Q: A tryptophan sits in a loop near the start of this target, a thioredoxin-like protein from Bacteroidota, and a nanobody is modelled against it.

Target sequence: MKFIFLLFISFLTPPAIWSGNFNETAKIAKSSNKLILINFSGSDWCGPCIRLKNEIFVTEVFEKFASENLLLVRADFPRQKKNKLPEAQVKLNETLAERYNNDGKFPFTLLVNSEGKILKTWDGLPKENAAQFVKQLEALSQKK

Starting nanobody sequence: EVQLVESGGGLVQAGGSLRLSCVASGITFRLDYMAWYRQPPGNERDWVATIILDKTAYADSVKGRFTVSRDNAKNTLYLQMNSLEPEDTATYYCWDQQNNIWGQGTLVTVSS

Predicted complex (target, then binder):
Amino acid sequence: MKFIFLLFISFLTPPAIWSGNFNETAKIAKSSNKLILINFSGSDWCGPCIRLKNEIFVTEVFEKFASENLLLVRADFPRQKKNKLPEAQVKLNETLAERYNNDGKFPFTLLVNSEGKILKTWDGLPKENAAQFVKQLEALSQKK
Amino acid sequence: EVQLVESGGGLVQAGGSLRLSCVASGITFRLDYMAWYRQPPGNERDWVATIILDKTAYADSVKGRFTVSRDNAKNTLYLQMNSLEPEDTATYYCWDQQNNIWGQGTLVTVSS
């Protein structure tokens, strides 16, 4: 009687890491030759923002691609008191919105290079699923 | 559950040093986007230092005196505080930007 015990080491993709500081992230992007994905969100009031997070940004296909190929920046604008951000972070988010989201669209997502040049925008919930969204990012990352 | 626990605060004479620790619990916890804030008695929380991936940034009032660092193997964020001044007296908090989570704080008192 043969007992083969296979120890499966589960390889979990780490959660995507979203910076709150675009300027510092852009410095890292320049030195690492990576693009930056920026997302403007209303995490506690914006239904389409919550859907975008759940259907794309927390998926394994997105997290794996992003961890290897992108830097991520989130500017969140929560409305509930319990979710209040530190004043310094609110100021960073407002400054980034003045540059890239002056119209106040939510969700609003854009891919930029290390100098902040816009390569693509997604206004609202993308029509693409997670795999198709990542394909777009991959194609844009190869064109640099 | 993700938790942050600060330690290392205490009473120190002006010109002295302290090292604060912020231990993060949670096996998947990451220290890539962390900050130190402080709340002086009777005041709002002020930003002190930030770590973003391999970059650090400091408030002007602490530049050259404070150093933020981390040890990912121990899930620990550090704040080395040198040349302490009475104005540095505050409760020090670590902040996890990813999850918007604060620690409970550690009190630092700098006597003149």
């Amino acid at each position: 009687m043969k007992f083969i015990f296979l120890l499966f080491i589960s390889f979990l993709t780490p959660p995507a890491i979203w910076s709150g500081n675009f300027n510092e992230t852009a410095k890292i992007a320049k030195s690492s030759n990576k693009l930056i994905l920026i997302n403007f969100s209303g995490s506690d009031w914006c239904g389409p923002c919550i859907r975008l997070k759940n259907e794309i940004f927390v998926t394994e296909v997105f997290e794996k691609f992003a961890s290897e190929n992108l830097l991520l920046v989130r500017a969140d604008f929560p409305r509930q008191k319990k979710n209040k951000l530190p004043e310094a972070q609110v100021k960073l988010n407002e400054t980034l919105a003045e540059r890239y989201n002056n119209d106040g669209k939510f969700p609003f997502t854009l891919l930029v290079n290390s100098e902040g040049k816009i390569l693509k925008t997604w206004d609202g919930l993308p029509k693409e699923n997670a795999a198709q969204f990542v394909k777009q990012l991959e194609a844009l990352s190869q064109k640099k | 559950e993700v938790q942050l626990v600060e330690s290392g605060g205490g009473l120190v004479q002006a010109g002295g040093s302290l090292r604060l620790s912020c231990v993060a619990s949670g096996i998947t916890f990451r220290l890539d986007y962390m900050a130190w804030y402080r709340q002086p008695p009777g005041n709002e929380r002020d930003w002190v230092a930030t770590i973003i991936l391999d970059k650090t940034a400091y408030a002007d009032s602490v530049k050259g005196r404070f150093t933020v660092s981390r040890d990912n193997a121990k899930n620990t964020l550090y704040l080395q505080m040198n040349s302490l001044e009475p104005e540095d007296t505050a409760t020090y908090y670590c902040w996890d930007q990813q999850n918007n989570i604060w620690g409970q704080g550690t009190l630092v008192t700098v006597s003149s």

Where does the nanobody sit?

A: Every structure and outcome here is a prediction, with no binding measurements behind it. Numbering runs sequentially along each chain, without an antibody scheme. The tryptophan is the target's Trp18, in a loop from Ile17 to Asn21 that meets the binder's CDR1 and CDR3. CDR2 reaches the target's helix at Glu24 and Ile28, while CDR3 and the framework meet a stretch around its Pro86.

Q: If the binder carries Trp95Val, Gln97Ser and Asn100Glu, does its predicted binding get stronger?

A: No, it is predicted to weaken, and the start remains the current lead. In this CDR3, Trp95 rests on the target's Pro86 and Gln89, Gln97 hydrogen-bonds to the backbone of Trp18 and Gly20, and Asn100 to that of Asn83. The variant has no reliable placement. Shorter side chains may leave gaps, but no one mutation can be blamed.

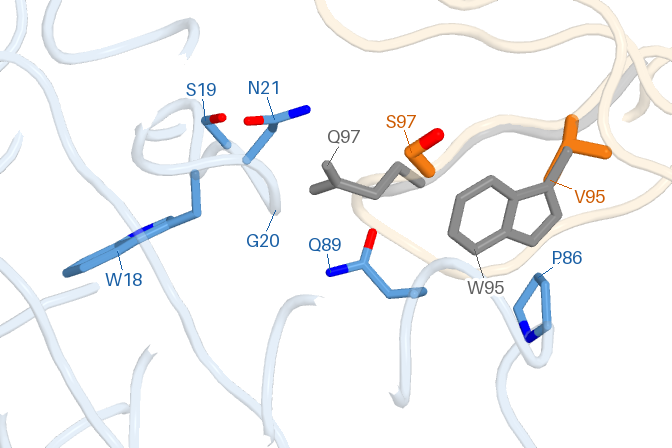
Gln97Ser and Trp95Val, overlaid on the earlier pose near the target's Trp18, Gly20 and Pro86, with old side chains gray, new ones orange and target residues blue. The close-ups each come from a single predicted structure, whose polar contacts are dashed; the description keeps to bonds found in a majority of the models.

Q: Which direction does binding move with Asp32Glu?

A: Nowhere; the prediction stays about flat, so the current lead stands. Asp32, in CDR1, lies against the target's Ile17. Glutamate keeps the charge and adds a methylene, but its position is too uncertain to describe new contacts.

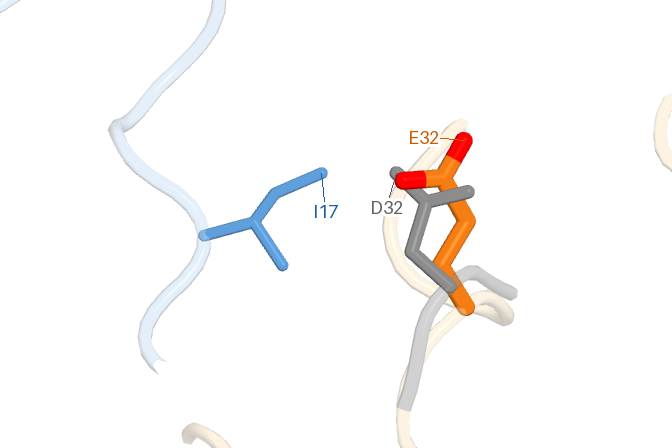
Asp32Glu beside the target's Ile17.

Q: Would a variant with Lys55Trp and Gln98Phe outcompete the current lead?

A: No, it is predicted to lose. Lys55, in CDR2, touches the target's Ile28. Gln98, in CDR3, lies against Ile17 and Trp18 and hydrogen-bonds to the Trp18 backbone. Phenylalanine's side chain cannot make that bond, which may matter, but the variant settles into no dependable pose and the two mutations cannot be separated.

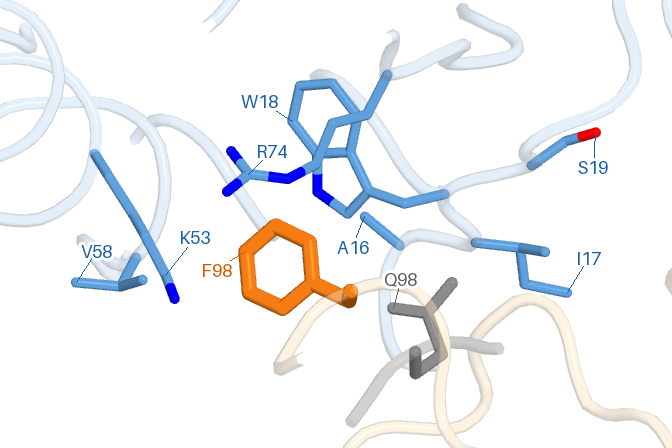
Gln98Phe with the target's Ile17, Trp18 and Arg74.

Q: Tell me what Ile52Leu, Leu53Tyr and Ala57Glu do to affinity.

A: They raise predicted affinity, and this CDR2 variant becomes the current lead. Position 52 gives up the target's Asn21 and Glu24 and only grazes Ile17, while position 53 moves from Ile28 to Ile17. Glu57, replacing an alanine with no steady contact, lies near the target's Glu24, normally an unfavorable pairing of charges. Elsewhere, the binder's Tyr33 gains a hydrogen bond to the Gly20 backbone, and Gln97 one to Gln89. These may account for the gain, which belongs to the three mutations together.

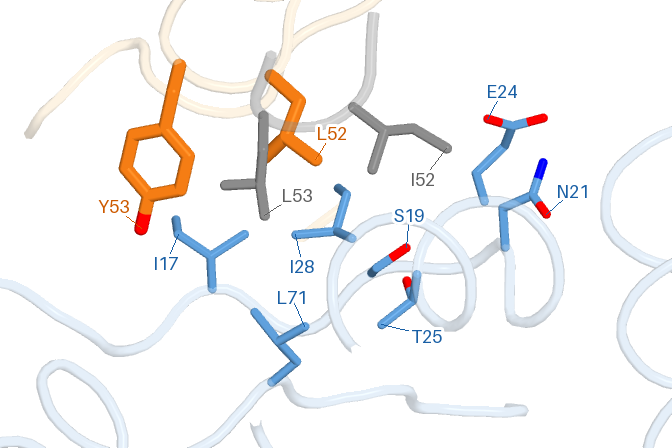
Ile52Leu and Leu53Tyr near the target's Ile17, Asn21, Glu24 and Ile28.

Q: Is binding lower or higher after Leu52Glu, Tyr53Trp and Glu57Pro?

A: Much lower in the prediction, so they are dropped. Leu52 and Tyr53 both lie by the target's Ile17, and Glu57 by Glu24, whereas the variant cannot be placed with confidence. A charge beside a hydrophobic residue, a bulkier ring or proline's constraint on the backbone could each be responsible.

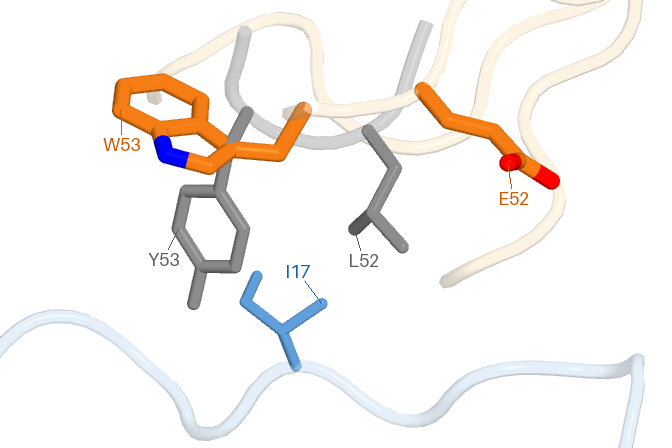
Tyr53Trp and Leu52Glu with the target's Ile17.

Q: With Gln97Phe, does the binder hold the target more strongly?

A: Yes, predicted binding strengthens, making this the current lead. Gln97 offers a hydrogen bond to the target's Gln89, whereas the phenyl ring packs against Trp18, Ser19, Gly20, Arg74 and Gln89. A broad, flat side chain seems to fill this space better. The binder's Tyr33 loses Ile17 and swaps its Gly20 hydrogen bond for packing, while Leu52 reaches Ser19 and Tyr53 reaches Ile28.

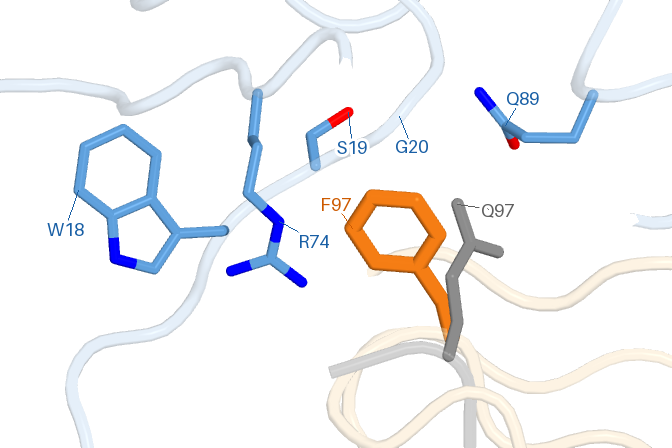
Gln97Phe among the target's Trp18, Ser19, Gly20, Arg74 and Gln89.

Q: Which way does binding go with Asp32Glu and Lys55Leu?

A: Upward, as predicted, and both join the current lead. Glu32 touches the target's Ile17 just as aspartate does. Leu55 extends lysine's contact with Ile28 to Glu24 and Lys27, plausibly because an uncharged side chain nestles against the helix without repelling Lys27. The binder's Arg30 also gains a hydrogen bond to the Pro15 backbone, and Leu52 reaches Ile28. The flat result for Asp32Glu alone points toward Leu55, though it comes from an earlier design.

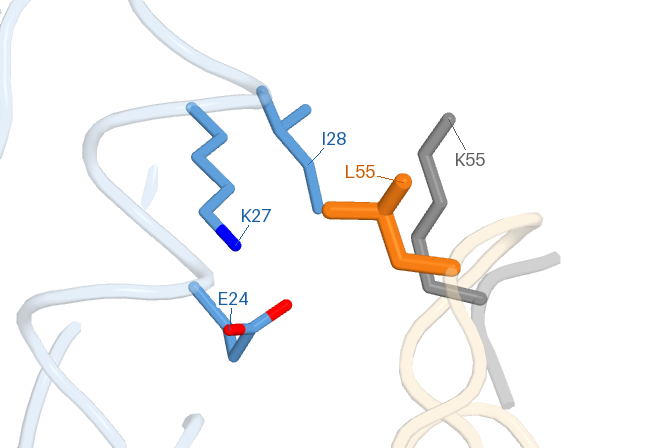
Lys55Leu beside the target's Glu24, Lys27 and Ile28.

Q: Would Tyr53Leu with Phe97Gln beat the current lead for the target?

A: No, it is expected to lose by a wide margin. Tyr53 spans the target's Ile17, Ile28 and Leu71, but leucine keeps only Ile28. Gln97 merely brushes most of the residues that phenylalanine covers, and misses Arg74. The binder's Glu57 also loses a hydrogen bond to Asn21, and its Glu44 comes near the target's similarly charged Glu87. Removing both rings probably costs too much packing, in unknown shares.

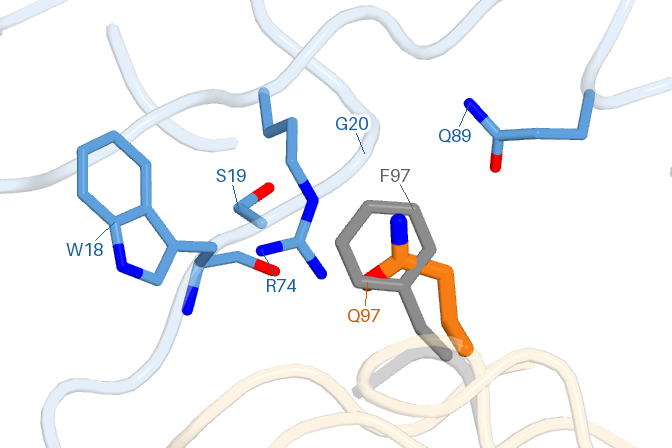
Phe97Gln with the target's Trp18, Ser19, Gly20, Arg74 and Gln89.

Q: What does Arg30Met do to affinity?

A: It lowers predicted affinity sharply. Arg30, in CDR1, hydrogen-bonds to the backbone of the target's Pro15 and leans on Ile17. Methionine makes no lasting contact, and the binder shifts. Its side chain is long but cannot donate a hydrogen bond, which suggests that arginine's tip helps anchor this edge.

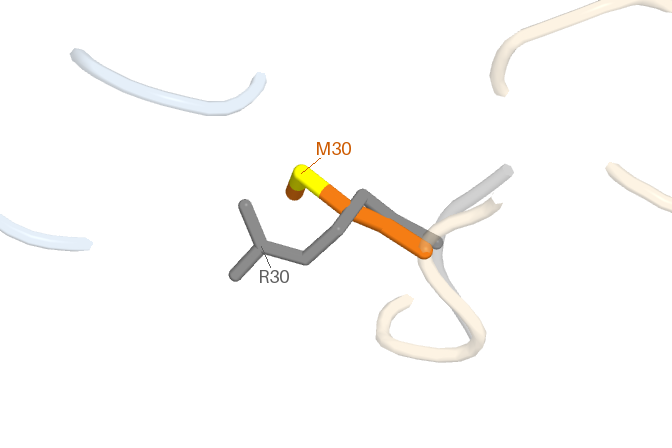
Arg30Met in an overlay of the two binders, with no target residue close enough to draw.

Q: Is binding lower or higher with Phe97Leu and Gln98Phe?

A: Far lower, by prediction. Leu97 keeps the target's Trp18, Ser19 and Arg74 but loses Gly20 and Gln89. Phe98 gives up the hydrogen bond to Trp18, though it still packs there, adds the target's Lys53, Val58 and Arg74, and bonds to Lys53 through its own backbone. The binder's Arg30 leaves Pro15 and Ile17 for a salt bridge with Glu63, and Leu52 loses Glu24. The new contacts apparently fail to repay the weaker grip on the Trp18 loop.

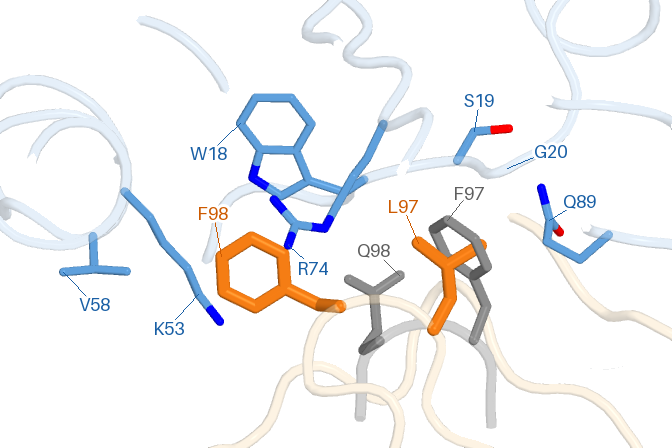
Phe97Leu and Gln98Phe near the target's Trp18, Lys53, Val58 and Arg74.

Q: If the binder carries Tyr33Arg, does binding get stronger?

A: No, it is predicted to weaken greatly. Tyr33, in CDR1, lies along the target's Ser19, Gly20 and Asn21. Arg33 instead touches Glu68, with the binder in a different pose. A flexible, charged side chain seems a poor substitute for a ring resting on that loop.

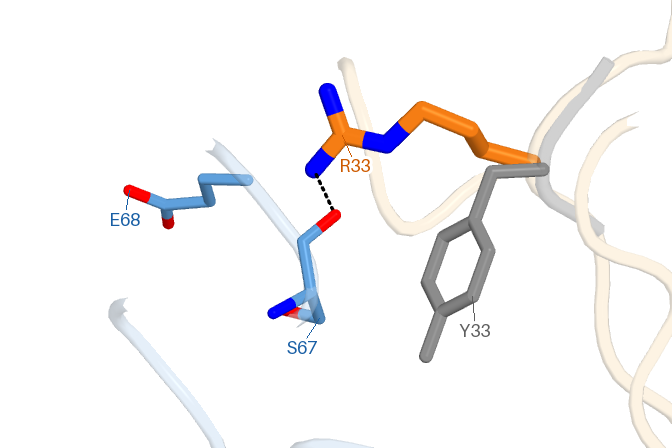
Tyr33Arg in an overlay of the two binders, with the target's Ser67 and Glu68.

Q: Which direction does binding move with Phe97Tyr?

A: Upward in the prediction, and the variant becomes the current lead. The ring still covers the target's Ser19, Gly20 and Gln89, trading its packing on Trp18 and Arg74 for Leu85. The added hydroxyl hydrogen-bonds to the backbone of Arg74 and Asp76, probably fastening the ring to that strand. The binder's Tyr33 reaches Trp18 and regains its Gly20 hydrogen bond, and Gln98 touches Ile17, although Glu57 loses its bond to Asn21.

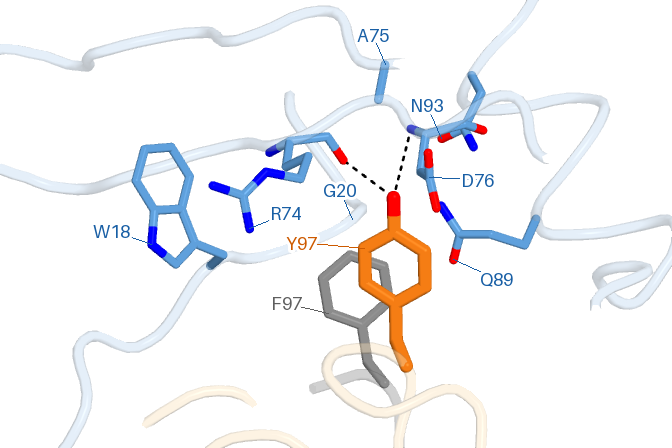
Phe97Tyr with the target's Gly20, Arg74, Asp76 and Gln89.

Q: Would the Tyr97Asn variant outcompete the current lead?

A: No, it would be expected to lose. Asn97 hydrogen-bonds to the target's Gln89 but lacks tyrosine's packing and its bonds to Arg74 and Asp76. The binder's Gln98 gains a bond to the Ala16 backbone, apparently too little to compensate. Polarity without the ring's reach seems insufficient.

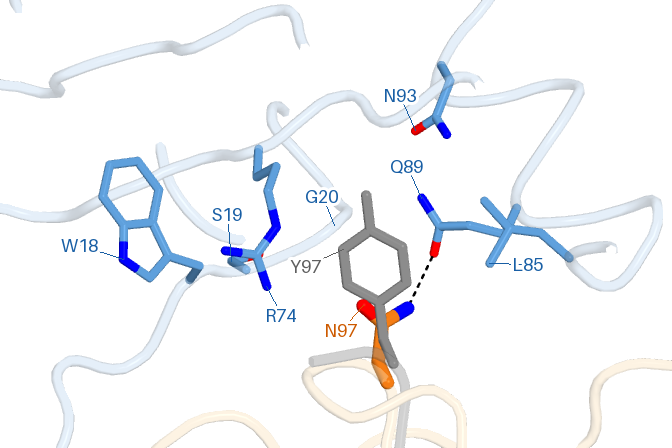
Tyr97Asn near the target's Gly20, Arg74, Leu85 and Gln89.

Q: Tell me what Tyr53Arg and Asn100Phe do to affinity.

A: They lower predicted affinity steeply. Tyr53 covers the target's hydrophobic Ile17, Ile28 and Leu71, while Asn100 bonds to the Asn83 backbone and touches Leu85. No trustworthy pose emerges for the variant. Putting a charge on that patch could hurt, as could removing the hydrogen-bonding amide.

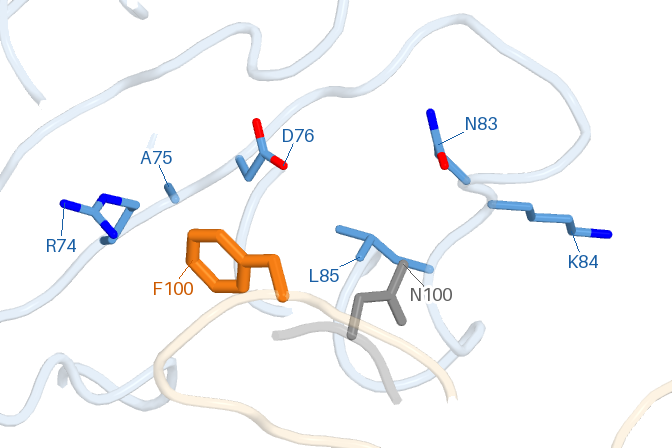
Asn100Phe near the target's Asn83, Lys84 and Leu85.

Q: Is binding lower or higher after Gln98Leu?

A: Lower, as modelled. Leucine still touches the target's Trp18 but loses both Ile17 and the hydrogen bond to the Trp18 backbone. This single mutation suggests that the amide matters, consistent with both Phe98 variants.

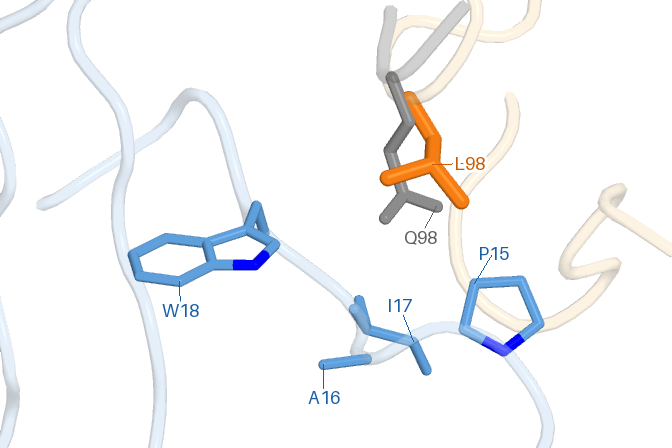
Gln98Leu beside the target's Ile17 and Trp18.

Q: Would Tyr97Thr make binding stronger?

A: No, predicted binding is much weaker. Threonine keeps none of tyrosine's contacts, and the pose shifts. The binder's Arg30 loses the target's Pro14, Glu32 loses Ile17, and Tyr33 loses Trp18. A hydroxyl on so short a side chain presumably cannot reach the Arg74 strand.

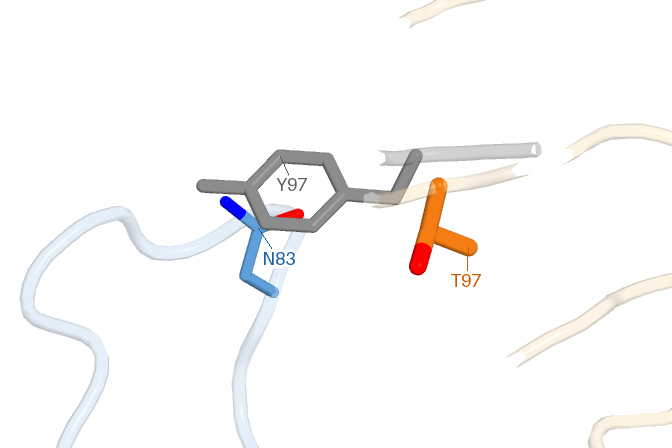
Tyr97Thr in an overlay of the two binders, with the target's Asn83.

Q: Which design comes out best overall?

A: The one carrying Asp32Glu, Ile52Leu, Leu53Tyr, Lys55Leu, Ala57Glu and Gln97Tyr. It is predicted to bind far better than the start, with a confidently modelled interface.

Final sequence: EVQLVESGGGLVQAGGSLRLSCVASGITFRLEYMAWYRQPPGNERDWVATILYDLTEYADSVKGRFTVSRDNAKNTLYLQMNSLEPEDTATYYCWDYQNNIWGQGTLVTVSS

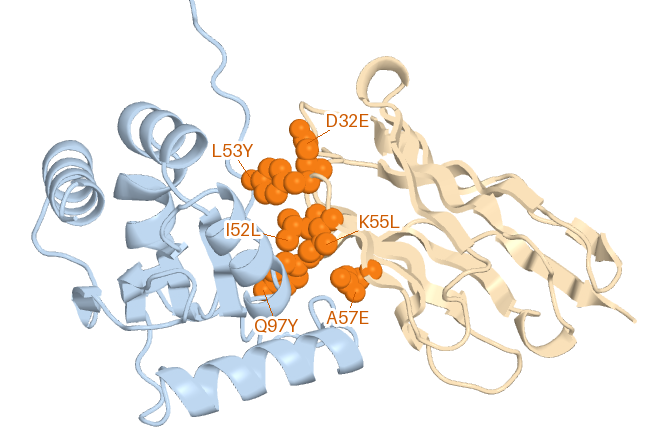
The final complex, with the target pale blue, the binder pale orange and the side chains that differ from the start as orange spheres.

Q: What does this target want from a binder?

A: The predictions favor ring packing combined with hydrogen bonds to the target's backbone. Binder position 97 is the clearest case: an aromatic ring fits between the Trp18 loop and Gln89, and tyrosine does best, also bonding to Arg74 and Asp76. Arg30, Tyr33 and Gln98 hold that loop through the backbone of Pro15, Gly20 and Trp18, respectively.

In CDR2, the predictions favor Leu52, Tyr53 and Leu55 around the target's Ile28, although these are only tested in combinations. The same caution applies to Trp95 on Pro86 and Asn100 at Asn83. Glu57 is ambiguous, forming a salt bridge with the target's Lys27 while lying near Glu24.

The predictions argue against small or nonaromatic side chains at 97, arginine at 33, and hydrophobic replacements that remove the hydrogen bonds at 30 and 98. More tentatively, they disfavor charges at 52 and 53, which face the target's hydrophobic patch.